# Reviewing nanobody designs against Deinococcus RecQ

The target is a segment of RecQ, a DNA-unwinding helicase, from Deinococcus.

Target sequence: GSHNADLSEALRELRRELMKETGYSAFVVFTNATLEALAARQPRTLAELAEVPGLGEKRIEAYGERILDAINTVLDG

The binder is a nanobody (VHH), numbered sequentially along its chain rather than by an antibody scheme.

Starting design: QVQLAESGGGLVQAGGSLRLSCAASGRTSGLLDMGWFRQAPGKERDFVAGIAIKDGSTYYADSVKGRFTITRDNYKNTLYLQMDSLKPEDTAVYYCKGVFADDDEFDIYVVWGQGTLVTVSS

In silico complex, binder last:
């Protein structure tokens, strides 16, 4: 839906920030396929985030809350 | 088992240049990214520069962009950091980092080198 475009942009911005914080490439932070799954599934909790393919436990522990914050900001705003 | 060994650190005057090297040895299958971090005394280890193995794309911390250049020699499994226009605030221990896919394919692990000291005098 229309939220997908806004959410995709927010997630791309977050990924750029995380690259500079973690030193991971964009692909390692999360792939474009994972980004599209995030935009489509719109997880609101860590449990829901863990169901999105392409994010392992280490990355969820490291920046999962940041992903949720970005999603919630777009959806609540 | 992968080992990363940095070299090329030293003392240099402000405005000078230095090139760091990082040799990767052992099992390098699954390598996704390589990069450089640095740690000044009393500070956290901060990102400097990275390179994606998949497509060779590079990315930099804002504080070094335009002054530092990361490159990789595919044949020698060696990562380089060319540091130009050095400033006293670049003084730090510089660490090489490798990021690898693990057996779960949705997870990663990180290997660090031992570090090489760069001192930039005013």
């Amino acid at each position: 839906g229309s939220h997908n475009a806004d959410l995709s942009e927010a997630l791309r911005e977050l990924r750029r920030e995380l690259m500079k914080e973690t030193g991971y490439s964009a692909f390692v932070v999360f792939t474009n396929a994972t980004l599209e799954a995030l935009a489509a599934r719109q997880p609101r909790t860590l449990a829901e985030l863990a169901e999105v393919p392409g994010l392992g436990e280490k990355r969820i522990e490291a920046y999962g809350e940041r992903i949720l914050d970005a999603i919630n900001t777009v959806l609540d705003g | 088992q992968v080992q990363l060994a940095e070299s090329g650190g030293g003392l240099v005057q402000a405005g000078g240049s230095l090139r760091l090297s990082c040799a990767a040895s052992g099992r390098t299958s699954g390598l996704l990214d390589m990069g450089w971090f640095r740690q000044a005394p009393g500070k956290e280890r901060d990102f400097v520069a990275g390179i994606a193995i998949k497509d060779g794309s590079t990315y930099y911390a804002d504080s070094v962009k335009g002054r530092f250049t990361i490159t990789r020699d595919n044949y020698k499994n060696t990562l380089y950091l060319q540091m130009d226009s050095l400033k006293p605030e670049d003084t730090a221990v510089y660490y090489c980092k490798g990021v690898f896919a693990d057996d779960d394919e949705f997870d990663i692990y990180v290997v660090w080198g031992q570090g090489t000291l760069v001192t930039v005098s005013s």

The site on RecQ has two parts. One runs from a helix (Met19 to Thr22) through a loop (Gly23, Tyr24, Ser25) into another helix (Phe27, Val28). The other comprises the loop from Gly54 to Gly56 and the helical Lys58 and Arg59.

All structures and binding outcomes here are computed, not measured. Each candidate is built on the current lead, initially the starting design, and compared with it.

## 1. D33E

This candidate scores far below the starting design. The binder's Asp33, in CDR1, hydrogen-bonds to both the backbone and side chain of RecQ Ser25 and rests against Val28. Glutamate yields no reliable model of the complex. It keeps the charge, so its extra methylene probably spoils a close fit.

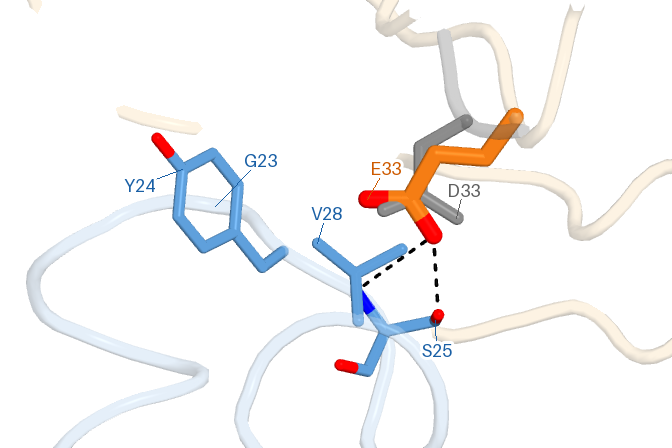
D33E beside RecQ Ser25 and Val28, with the old side chain gray, the new one orange and target residues blue. In every panel, a dashed line is a polar contact in that particular model; the text follows the consensus of the predictions, so the two can differ.

## 2. D33M/I108V

The pair scores far below the current lead, and its placement is uncertain. Methionine lacks the carboxylate that engages RecQ Ser25. Valine shortens CDR3's Ile108, which lies against the target's Tyr24, Val28 and Arg59. Either loss could matter.

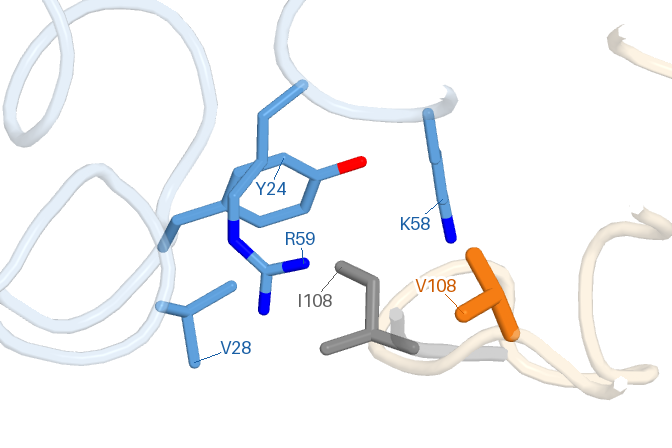
I108V with RecQ Tyr24, Val28, Lys58 and Arg59.

## 3. D33L

Leucine also scores far below the current lead, with no dependable docking. It resembles aspartate in shape but cannot accept hydrogen bonds through its side chain, suggesting that RecQ Ser25 needs a polar partner when something this large faces it.

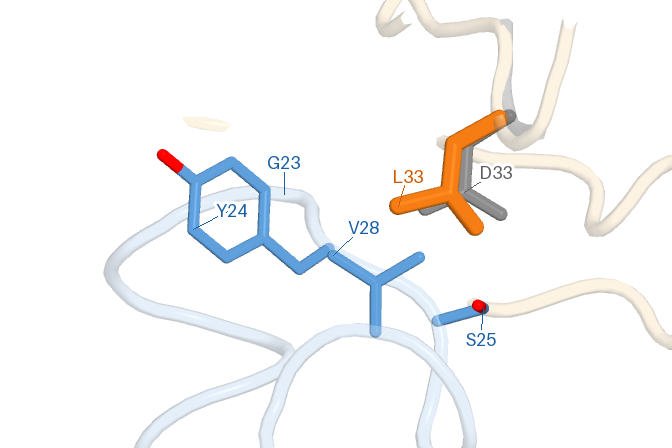
D33L overlaid on the earlier design's pose, near RecQ Ser25 and Val28.

## 4. D33Y/Y59R

Together these substitutions score far below the current lead. The binder's Tyr59, in CDR2, covers RecQ Met19 and Gly23 to Ser25, hydrogen-bonding to the backbone of Gly23 and Ser25. Arginine replaces that ring with a flexible cation, while tyrosine adds bulk at 33. Without a trustworthy pose, their effects cannot be separated.

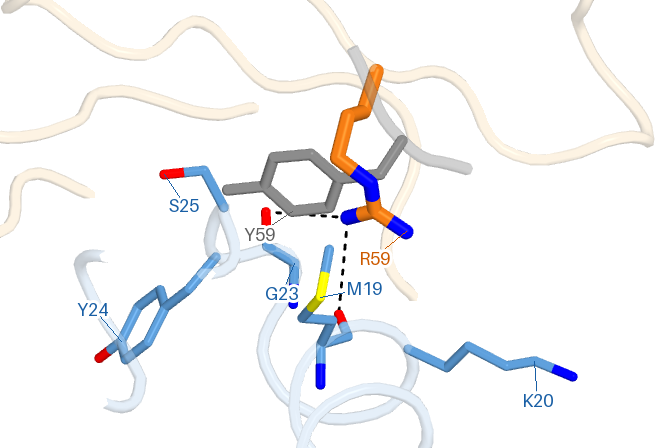
Y59R with RecQ Met19, Gly23, Tyr24 and Ser25.

## 5. L32D/Y59W

This candidate scores above the starting design and becomes the current lead. Trp59 covers the same target residues as tyrosine but trades the bonds to Gly23 and Ser25 for one to the Met19 backbone. Its broad indole plausibly suits the exposed backbone around Gly23. In CDR1, Asp32 only grazes RecQ Val28, where leucine sat firmly, and the binder's Ala101 now meets that valine. This comparison alone cannot apportion the credit.

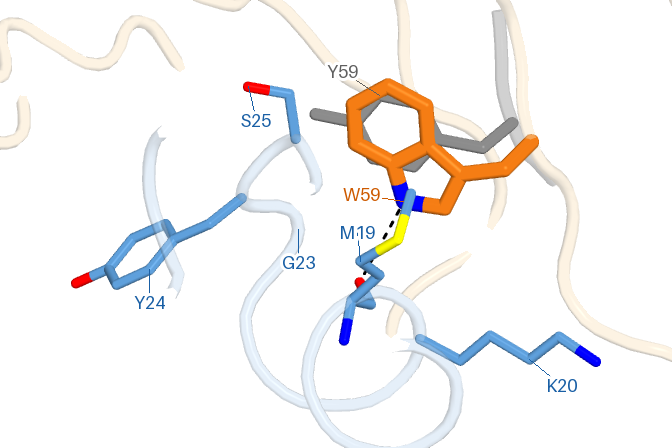
Y59W with RecQ Met19, Gly23, Tyr24 and Ser25.

## 6. D33N/W59Y

The combination scores below the current lead. Asn33 touches RecQ Tyr24 and Ser25 without aspartate's hydrogen bonds, while the binder's Asp32 picks up a bond to Ser25 and contact with Val28. Ala101 loses its contact with that valine. Tyr59 bonds to the target backbone from Gly23 to Ser25, but no longer to Met19.

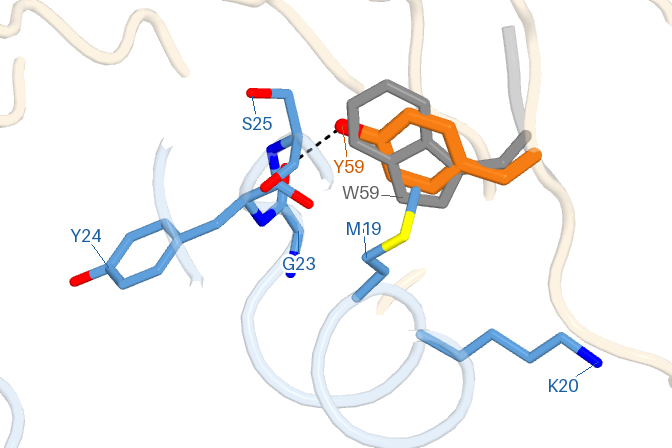
W59Y with RecQ Met19 and the Gly23 to Ser25 loop.

## 7. W59Y

Alone, this reversion scores far below the current lead, isolating tryptophan's value alongside Asp32. Tyrosine regains its bonds to RecQ Gly23 and Ser25, so the larger ring or the Met19 bond apparently matters more. The milder drop in candidate 6 suggests that Asn33 partly offsets the reversion, perhaps by letting Asp32 reach Ser25.

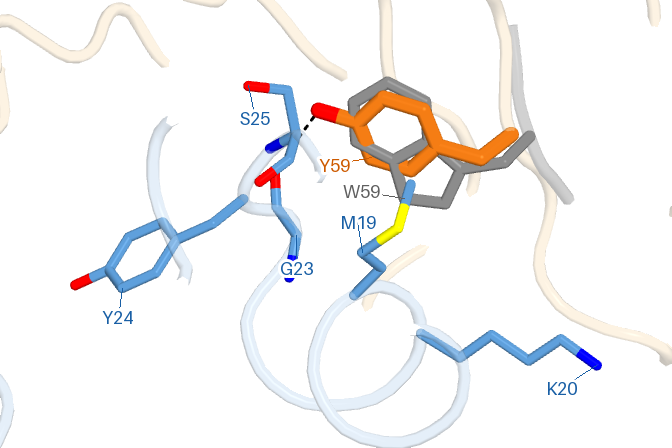
W59Y with RecQ Met19, Lys20, Gly23, Tyr24 and Ser25.

## 8. D32I/F106W

These substitutions score below the current lead. Ile32 restores contact with RecQ Val28. In CDR3, Phe106 only brushes the target's Gly56 and Lys58, whereas Trp106 lies against Pro53 and Gly54 and makes a backbone hydrogen bond to Arg59. However, the binder's Ala101 loses Val28 and its Ile108 loses Arg59. The new contacts may come at their neighbours' expense, though neither substitution is tested alone.

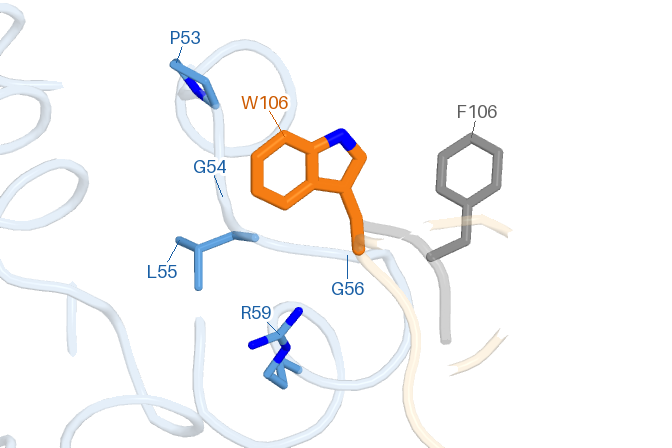
F106W near RecQ Pro53, Gly54 and Arg59, with the old binder overlaid on the new pose.

## 9. I108E

Glutamate scores far below the current lead and leaves the binding pose unresolved. The binder's Ile108 nestles against RecQ Tyr24 and Arg59. Although the arginine might seem to invite an acid, this spot appears to need a hydrocarbon against the tyrosine ring and arginine's aliphatic stem.

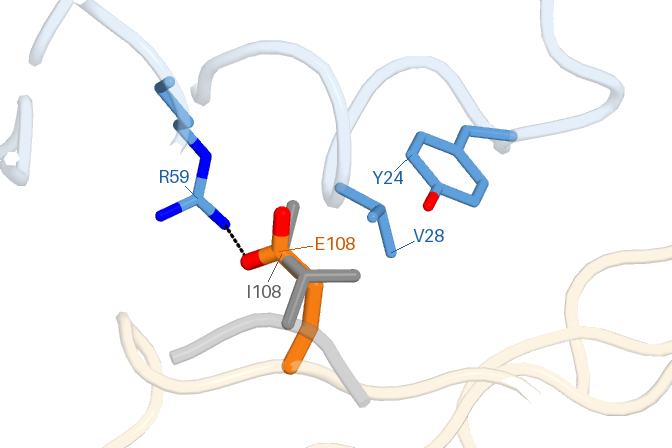
I108E with RecQ Tyr24, Val28 and Arg59.

## 10. K54I/W59Y

This pair scores far below the current lead. CDR2's Lys54 skims RecQ Phe27, and isoleucine makes no lasting contact. Tyr59 again exchanges the Met19 bond for bonds to Gly23 and Ser25. That reversion causes a large drop alone, so little can be inferred about Ile54.

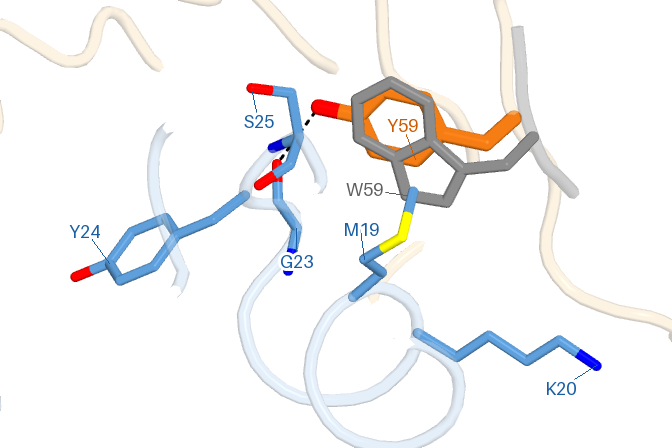
W59Y beside RecQ Met19, Gly23, Tyr24 and Ser25.

## 11. D33I/E105L

The candidate scores far below the current lead, with no convincing complex. CDR3's Glu105 has no persistent target contact to lose, while Ile33 removes the side-chain bonds to RecQ Ser25. Position 33 is the likelier cause, though Leu105 could also affect the loop.

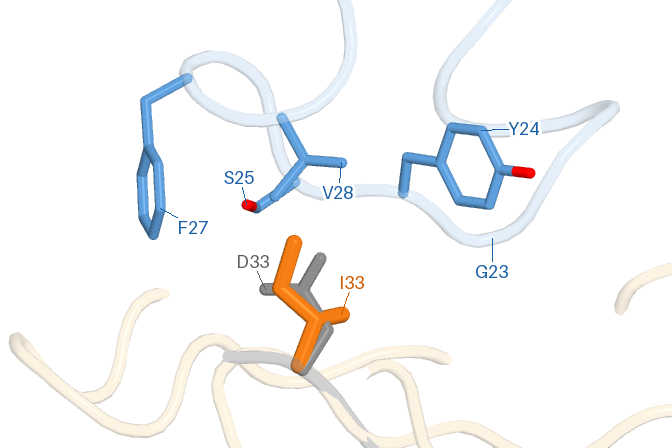
D33I superposed on the earlier design's pose, near RecQ Ser25, Phe27 and Val28.

## 12. F106L

Leucine scores above the current lead and takes its place, carrying Asp32 and Trp59 forward. Where phenylalanine made only glancing contacts, Leu106 settles against RecQ Gly54 and Gly56. Glycines leave the backbone exposed, and a smaller, branched side chain may fit this loop more closely than a rigid ring.

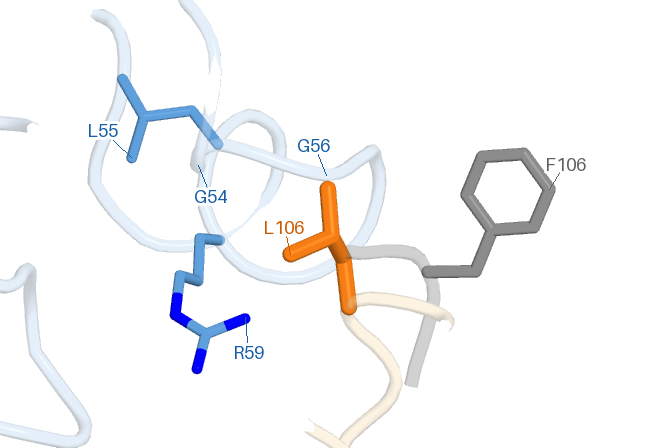
F106L with RecQ Gly54, Leu55, Gly56 and Arg59.

## 13. D33A

Alanine scores below the current lead. It forms no hydrogen bonds to RecQ Ser25, although the binder's Asp32 supplies one, and both Asp32 and Ile108 gain contact with Val28. In CDR3, Ala101 loses the target's Val28, Leu106 loses Gly56, and Asp107 loses a salt bridge to Lys58. Alanine's small size may permit this rearrangement, making it less costly than glutamate or leucine.

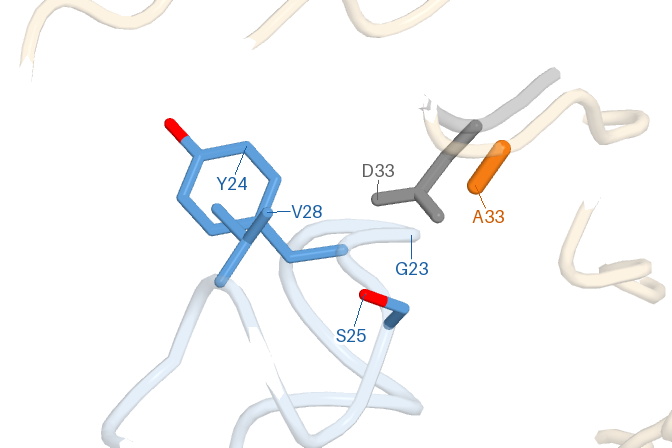
D33A with RecQ Gly23, Tyr24, Ser25 and Val28.

## 14. K54R/W59F

The two substitutions score far below the current lead. Arg54 gains firmer contact with RecQ Phe27, and the binder's Leu106 reaches Leu55. But Phe59 cannot donate the hydrogen bond to Met19 and loses tryptophan's contact with Lys20, and the binder's Asp107 no longer pairs with Lys58. Losing the indole is the likelier cause, given candidate 7.

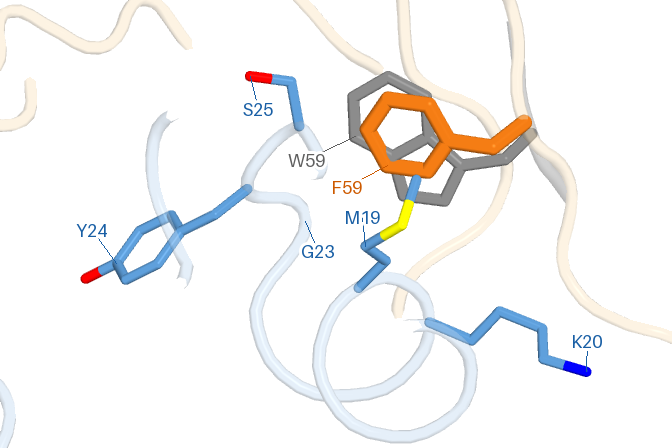
W59F with RecQ Met19, Lys20, Gly23, Tyr24 and Ser25.

## 15. W59Y/V99L

This combination scores far below the current lead. In CDR3, Leu99 keeps valine's contact with RecQ Tyr24 and adds Val28. Tyr59 gives up the Met19 bond and Lys20 contact, while the binder's Leu106 loses Gly56 and its Asp107 loses the Lys58 salt bridge. Any benefit from leucine fails to offset these changes.

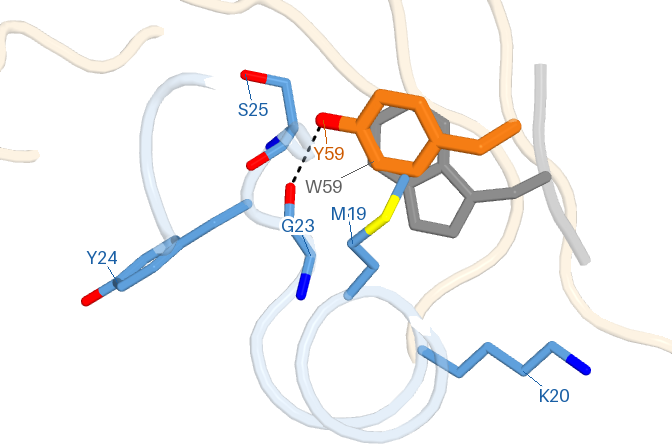
W59Y near RecQ Met19, Lys20 and Gly23 to Ser25.

## 16. D103A

This CDR3 substitution scores below the current lead. Neither aspartate nor alanine touches RecQ consistently, so the contacts do not explain the drop. An effect on loop shape or overall charge is possible.

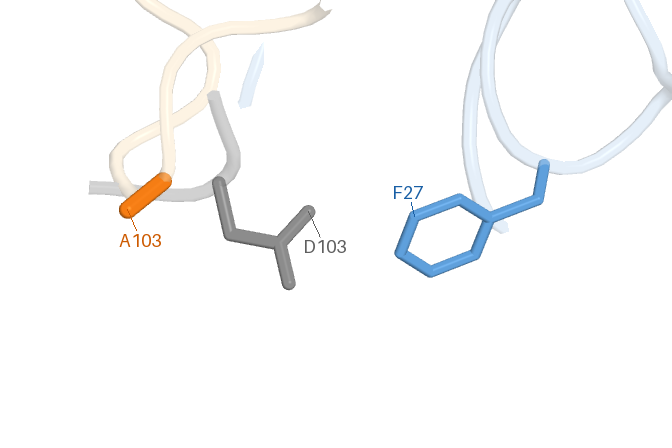
D103A with RecQ Phe27.

## 17. D33I

Isoleucine scores far below the current lead and gives no credible pose. As in candidate 11, a branched hydrocarbon replaces the carboxylate facing RecQ Ser25. Here it acts alone, showing that it suffices for a large predicted loss.

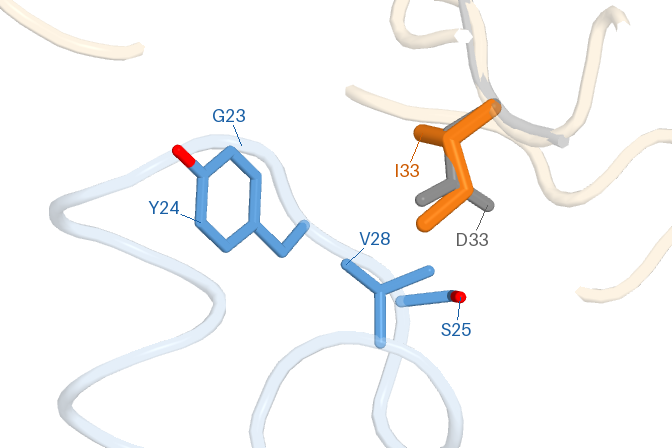
D33I placed on the earlier design's pose, near RecQ Gly23, Tyr24, Ser25 and Val28.

## The resulting design

The best design is candidate 12, carrying L32D/Y59W/F106L. It scores far above the starting design, and its interface is predicted with confidence.

Final design: QVQLAESGGGLVQAGGSLRLSCAASGRTSGLDDMGWFRQAPGKERDFVAGIAIKDGSTWYADSVKGRFTITRDNYKNTLYLQMDSLKPEDTAVYYCKGVFADDDELDIYVVWGQGTLVTVSS

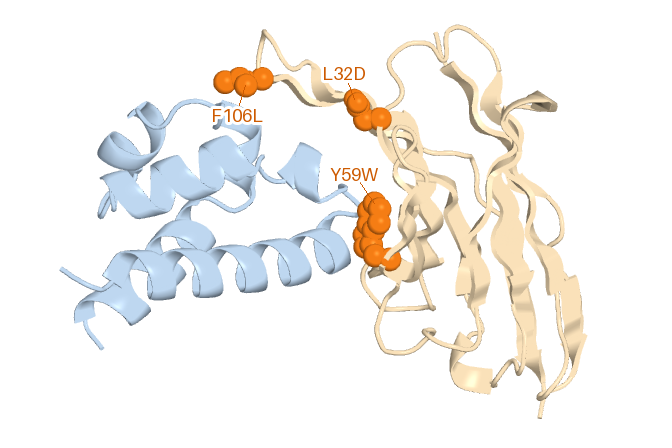
The final complex, with RecQ pale blue, the nanobody pale orange and side chains that differ from the start as orange spheres.

## What this target wants from a binder

The predictions favor aspartate at binder position 33, hydrogen-bonded to RecQ Ser25, and tryptophan at 59, spanning the Gly23 loop and bonding to the Met19 backbone. In CDR3, they favor leucine at 106 against the target's two glycines and hydrophobic isoleucine at 108 against Tyr24 and Arg59. Asp32 is retained, but its own benefit is unproven.

Other modelled contacts support this core, though their individual value is untested. Framework Phe37 and Phe47 flank RecQ Gly23, and the binder's Lys97 bonds to the Thr22 backbone. Its Val99 and Ala101 meet the target's Tyr24 and Val28, while its Asp62 and Asp107 form salt bridges with Lys20 and Lys58.

The predictions argue against longer or bulky hydrophobic side chains at 33, smaller rings at 59 and an acid at 108. Even alanine at 33, or at the non-contacting 103, carries a predicted cost.